The target is an SMI1/KNR4 family protein from Pectobacteriaceae.

Target sequence: MNMITKEDFNKWFMERDSFELNEKKSSLIFSHIQTELGVVLSSELKDFILLSDDQDIAPKRGSDSCLAKYDQGNRIVLIDVLFCSEGIVHYTKMLTKERGNGRCLLVIGADYDENGDAYIVYDLDSESSTYRHVFHWRYHSDPLSVGDGLGFLAPSLKEFLLSPSSREEL

Starting antibody Fv, with VH and VL each numbered sequentially: VH: EVKLVESGGGLVQPGGSLSLSCAASGFRFRFRAMTWVRQPPGKALEWLALIENFMDGGTTEYSASVKGRFTISRDNSQSILYLQMNALRAEDSATYYCTRLKSFYSSKWYWGQGTTLTVSS VL: DIQMTQSPASLSVSVGETVTITCRATKNIDIALAWYQQKQGRSPQLLVYAAEFLADGVPSRFSGSGSGTQFSLRINSLQSEDFGNYYCQHALDSRRTFGGGTKLEIK

Computed backbone of the complex, before any changes:
């Protein structure tokens, strides 16, 4: 299993250049997420939160495009932001309340859309065949299934962090 | 670097109106709940109002002291937070701060430097 | 709304002394409590979050404690730069009310 490293964030801009988290402080964050969402965090997601210093992160200019694979055809997706833990908890709760579809998907980010109706989600169901996969989620699409409402982005969060590129390279 | 810069304070007569603004930079403003807090001269900090982020439909909450008189709003395209203040009273005289809402477990708190409103005849 | 009762309202102490400021909530807020320091003419600065965790750059002479409805901020070996106002604020929900403040004056 390939661990996330600091170098995996090379394509990403953070709000602050400081590194304030340590294991004690991050333990508080992990406990809060697990309690609020009723989930068990993957080690990959814990590493993401720690190594991003629990900040919102955004792609650097010229490297914000990803390919999302849908059954009807691939889409170029512009990544706006990946959320810190607060955003993950808030948006996961909000969207589950409105569209409670029974899948264990965490909302970890959003694509760039002036109406804000598409998201980046992470499968945290350890019994799922797509455990730890990253998907593009078209919030209003039914059914909420891989290939239809969910477009495949990456098989892991690490692979996703490495995936953004320019539109021309896709 | 996160920055919050309040402006629009000044001198207003009782019963008057004034609009404050807060220019935000250094973070994805449209995804963050924002608040206004005030501090009358020599007195305690007072929470006033909150507006949720864009995706929550901009739900608002107000303290009882200002509900019905103050309106919080935001422009996500310009990253500006507003506070429209109507029917102003002497007790509304204060320094007004905008802040980015944070979870209780976060150390990433940001405050502006404040803008001062004086309400007097 | 949750009311935060802070005491004492003021203290006059000498450099080197230890002080304790307390904050009481009218409802169980678990550990969702922050402490701020505000020096004259400045914006509030976070000292403590989640009842006991020091914000980055805050000296170790500061410590927070408590849970539920009763909380304390302790300053050991008071320094001259510690004078000013101190506020607690609950962070249980979106309606985040403040305590009435404590004015810390150096003798």

Every structure and every effect on binding described here comes from computation, with no experiment behind it.

The first step makes VH L101→R and VH F104→Y, and scores far below the starting design. VH L101 only grazes target E86, while VH F104 rests against target H32. An arginine near a glutamate looks attractive, but the variant cannot be placed reliably on the target, so the cause is unclear. The starting design remains the template, the best design so far, on which new swaps are made.

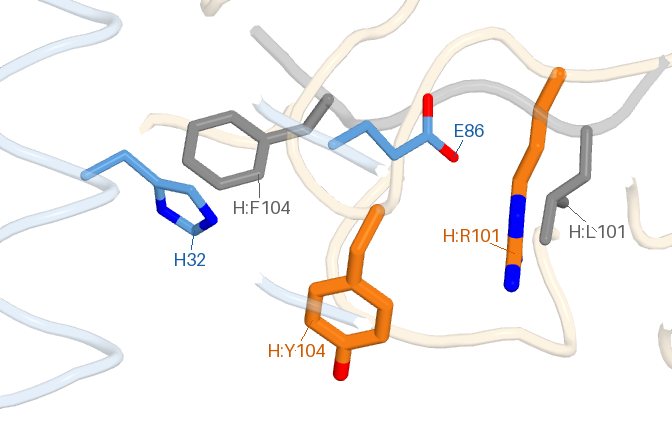
VH L101→R and F104→Y are laid onto the earlier pose near target H32 and E86, with old side chains gray, new ones orange and target residues blue. These views use one predicted model apiece and draw its polar contacts as dashes; some don't hold up in repeat predictions, and the text doesn't count them.

Next come VH E52→G and VH S103→F, which leave predicted binding about level. VH position 52 has no lasting contact either way. VH S103 hydrogen-bonds to target E86 through its backbone; phenylalanine loses that bond but still lies against E86 and reaches target H32. The gains and losses may cancel, and neither swap is kept.

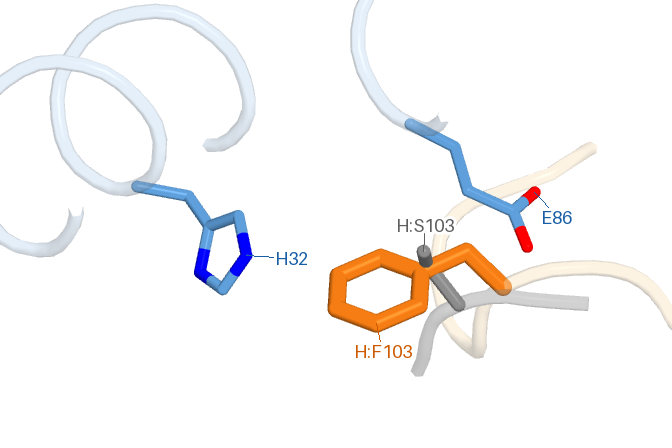
VH S103→F is shown beside target H32 and E86.

Pairing VH F54→S with VL I31→M is expected to hurt badly. Neither site is much engaged before or after: the first has no steady partner, and the second just brushes target L28. The losses appear elsewhere, including the hydrogen bond from VH D56 to target H90 and the salt bridge from VH K108 to target D53. One of the original residues may help hold the loops in shape, and both stay.

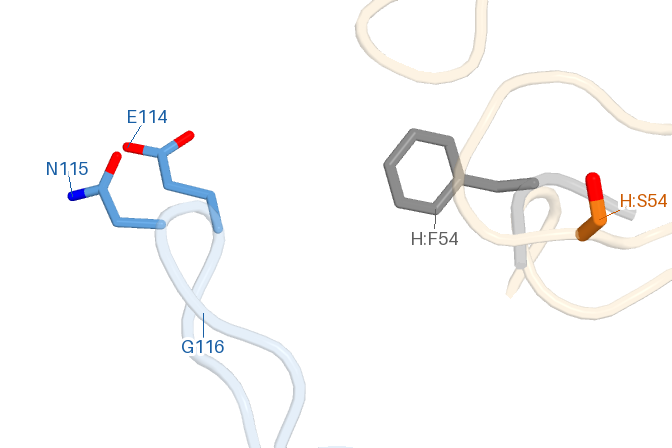
VH F54→S appears with target E114, N115 and G116.

With VH R30→K and VH Y110→F, the design scores well below the template. VH R30 forms a salt bridge with target D80, and VH Y110 both touches and hydrogen-bonds to target R16. The swaps look conservative, but lysine offers fewer hydrogen-bonding options than arginine, and phenylalanine lacks tyrosine's hydroxyl. Without a trustworthy model of the variant, neither can be singled out.

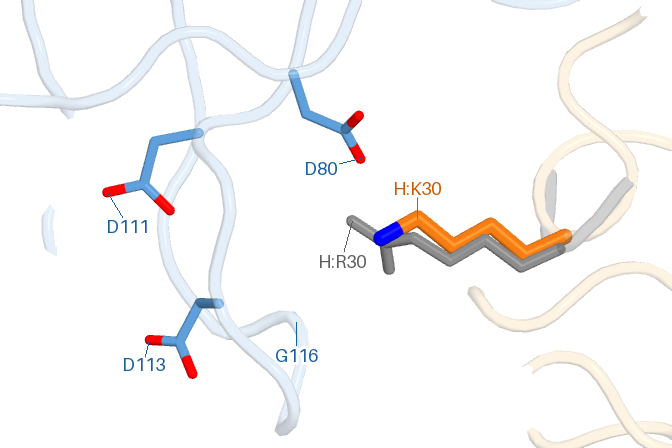
VH R30→K is overlaid on the earlier pose, among target D80, D111, D113 and G116.

Step five, VH Y105→L with VL Y49→K, is expected to hurt a great deal. VH Y105 lays its ring against L28, I29 and H32 on a target helix, and hydrogen-bonds to target S85 and the E86 backbone. VL Y49 only skims target K25. Leucine gives up both ring and hydroxyl, and lysine could bring like charges together, though the new pose is too uncertain to confirm either explanation.

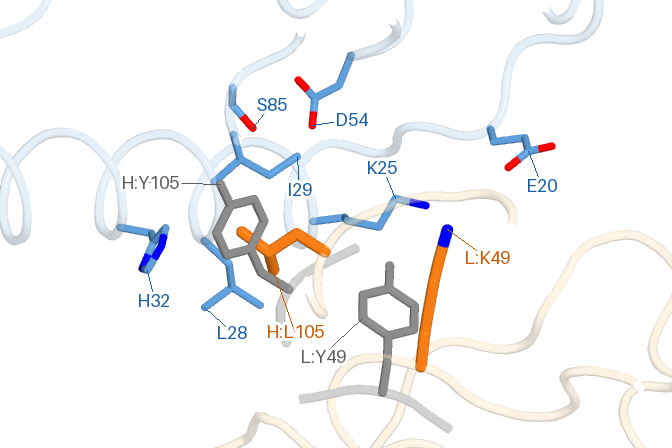
VH Y105→L and VL Y49→K are drawn with target residues including K25, L28, I29, H32 and S85.

The combination of VH F31→Y and VH N53→D scores above the template. Tyrosine keeps the old ring's contacts with target V81, F83, Y91 and A110 and adds a hydrogen bond to target D80, which suits a hydrophobic patch with an acidic rim. The new aspartate retains asparagine's hydrogen bond to target Y91 and gains one to target H90. Either swap may contribute, and although VH K108 loses its salt bridge to target D53, both go into the new template.

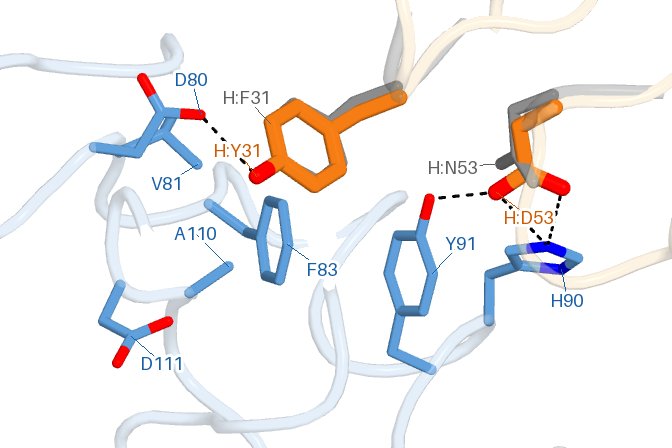
VH F31→Y and N53→D are shown with target residues including D80, F83, H90 and Y91.

Trying VH R32→Y with VH F104→V puts the design far below this template. VH R32 forms salt bridges with target D56 and E86, whereas tyrosine manages only a hydrogen bond to that aspartate. Valine loses the contact with target H32, and neighboring VH Y105 sheds hydrogen bonds. Removing a positive charge between acidic residues is a plausible cost, though the step does not isolate it.

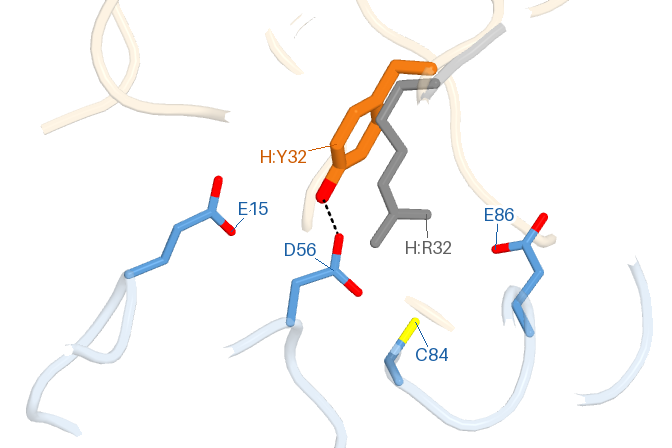
VH R32→Y is seen with target E15, D56, C84 and E86.

VH Y110→G and VL D56→E together are expected to hurt. Glycine removes the side chain and, with it, a hydrogen bond to target R16. VL D56 already sits close to the like charge of target E20, and glutamate preserves that mismatch while losing the packing there. The pair seems to surrender contacts without relieving repulsion, and it is dropped.

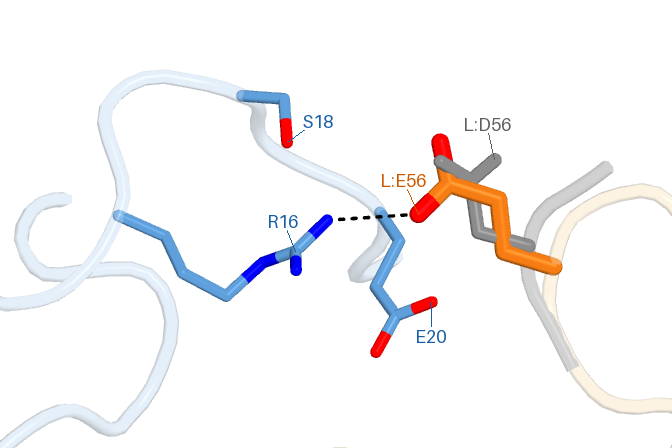
VL D56→E is pictured near target R16, S18 and E20.

The ninth step combines VH R100→Y with VL A50→L and scores far below the template. VH R100 pairs with the opposite charge of target E15, but tyrosine finds no stable partner. Leucine reaches target K25, where alanine only grazed target L28. That gain apparently cannot offset the lost salt bridge and the reshuffled contacts along the VH CDR3 loop.

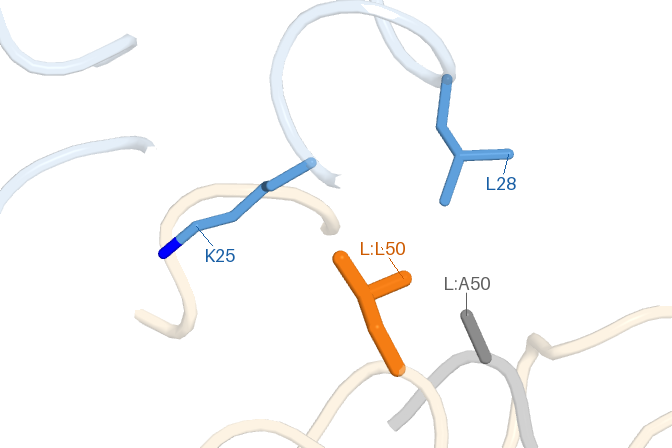
VL A50→L is shown alongside target K25 and L28.

Swapping VH G26→P and VH D56→N is expected to hurt severely. Proline turns a glancing touch on target F13 into packing, and asparagine trades contact with target M94 for a hydrogen bond to target H90. These contacts do not explain so large a drop. Proline's restricted backbone may fit poorly where glycine stood.

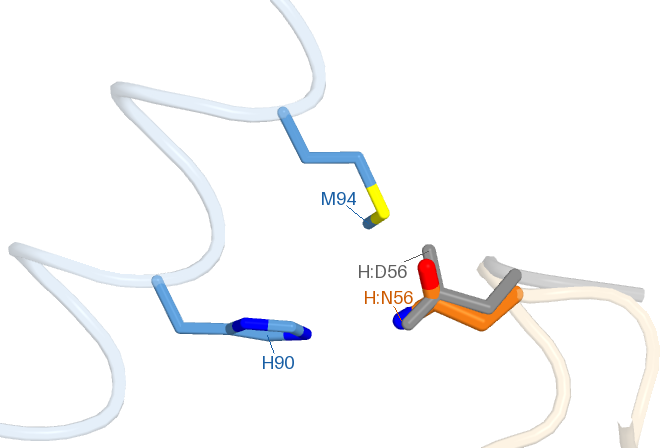
VH D56→N appears beside target H90 and M94.

A variant carrying VH D56→G and VH F104→V lands far below the template. The original side chains lean on target M94 and H32, respectively, and both replacements are smaller. Lost packing is possible, but no dependable pose emerges to show it. The template is still the one from step six.

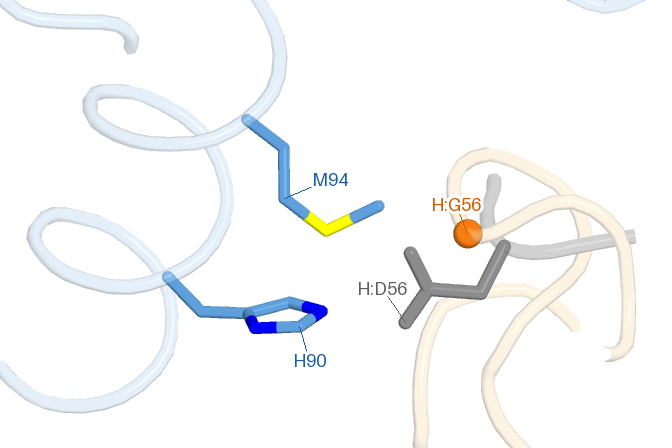
VH D56→G is drawn with target H90 and M94.

In step twelve, VH F27→P and VH S103→L are expected to hurt substantially. VH F27 lies against target E15, and VH S103 makes its backbone hydrogen bond to target E86. Proline removes an aromatic ring and could distort the VH CDR1 loop. The variant's placement is unresolved, however, so leucine's share of the damage is unknown.

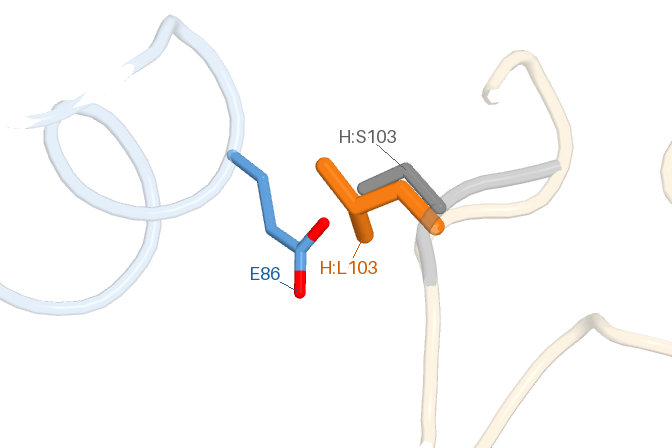
VH S103→L is shown next to target E86.

Making VH R28→Y and VH D53→L gives a design that scores well below the template. VH R28 grips target D80 through a salt bridge and a hydrogen bond to its backbone; tyrosine merely rests on target A58 and V81. Leucine stays against target Y91 but cannot reproduce aspartate's hydrogen bonds to it and to target H90. Packing alone appears a poor substitute for these polar links.

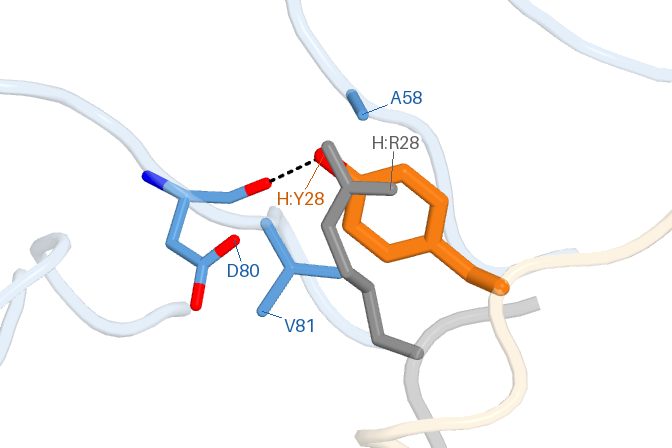
VH R28→Y is seen among target A58, D80 and V81.

The next pair, VH S103→W and VH F104→V, is expected to help. Where serine engaged only target E86, tryptophan spreads across target C84, E86, G87 and H90. Valine leaves target H32, but its backbone takes over the hydrogen bond to E86. There are costs, including the salt bridge from VH R32 to target E86 and the bond from VH Y105 to target S85.

Because the same valine appears in two poorly scoring pairs, the broad tryptophan ring is the likelier source of the gain, although neither swap is tested alone. Both enter the template.

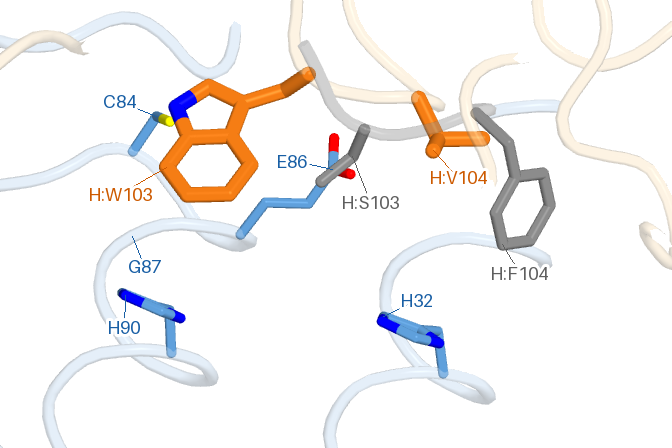
VH S103→W and F104→V are displayed with target H32, C84, E86, G87 and H90.

Adding VH R30→L and VH D56→S makes little difference to predicted binding. In this template, VH R30 hydrogen-bonds to the backbone of target D113, while leucine hardly reaches the target. Serine preserves aspartate's hydrogen bond to target H90 with less packing. Neither charge seems essential in this setting, but the template stays as it is.

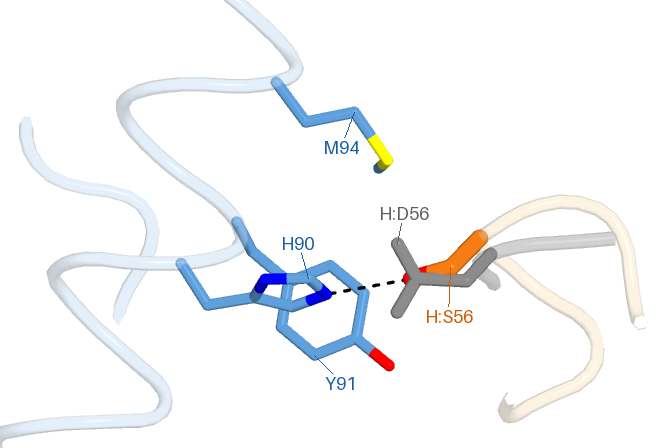
VH D56→S is pictured with target H90, Y91 and M94.

With VH Y31→L and VH F54→K, the design scores far below the template. Leucine keeps a backbone hydrogen bond to target Y91 but loses the bond to target D80 and the ring's packing on target V81, F83 and A110. Lysine exchanges contact with target N115 and G116 for a hydrogen bond to the target E114 backbone. Uncovering the hydrophobic patch probably matters, though losing VH F54 may count too.

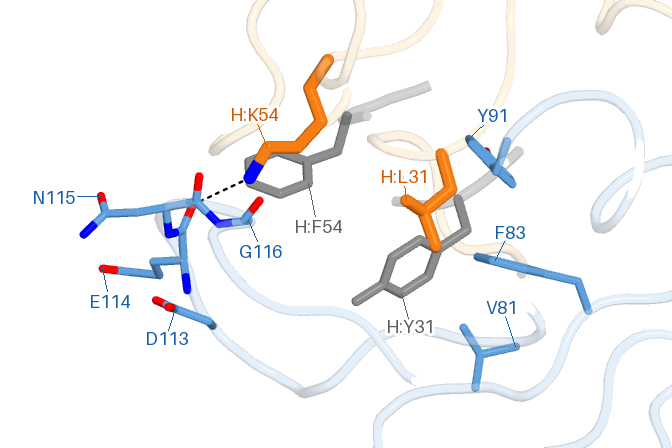
VH Y31→L and F54→K are shown with target residues including V81, F83, Y91, E114 and N115.

The best design overall is the template from step fourteen, which carries VH F31→Y, N53→D, S103→W and F104→V with VL unchanged. It scores far above the start, and its interface is modelled with confidence.

Final design: VH: EVKLVESGGGLVQPGGSLSLSCAASGFRFRYRAMTWVRQPPGKALEWLALIEDFMDGGTTEYSASVKGRFTISRDNSQSILYLQMNALRAEDSATYYCTRLKWVYSSKWYWGQGTTLTVSS VL: DIQMTQSPASLSVSVGETVTITCRATKNIDIALAWYQQKQGRSPQLLVYAAEFLADGVPSRFSGSGSGTQFSLRINSLQSEDFGNYYCQHALDSRRTFGGGTKLEIK

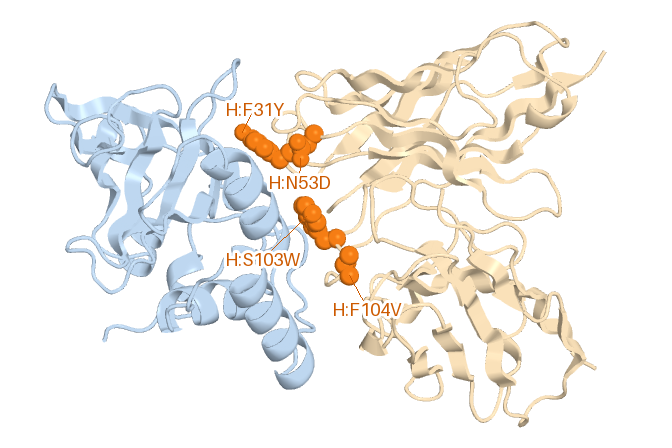
The whole final complex shows the target in pale blue and the binder in pale orange, with side chains that differ from the start as orange spheres.

For this target, the predictions favor an interface led by VH and built around large aromatic rings. They prefer tyrosine at VH 31, covering target V81, F83 and A110 while bonding to D80; tryptophan at VH 103, across the target helix from E86 to H90; and tyrosine at VH 105, against target L28 and H32. VH M55 and VL F53 add packing, though neither is varied.

Around those rings, the predictions favor arginines at VH 28, 32 and 100, facing target D80, D56 and E15, respectively. They also favor a small hydrogen-bond acceptor such as aspartate at VH 53 for target Y91, and tyrosine at VH 110 for target R16. VH 30, 56 and 104 tolerate some changes, depending on the accompanying swap.

The changes to avoid are neutralizing those three arginines, shrinking the rings at VH 31, 54 or 105, and putting proline at VH 26 or 27. Since every swap comes paired with another, each of these preferences remains an inference from computed results.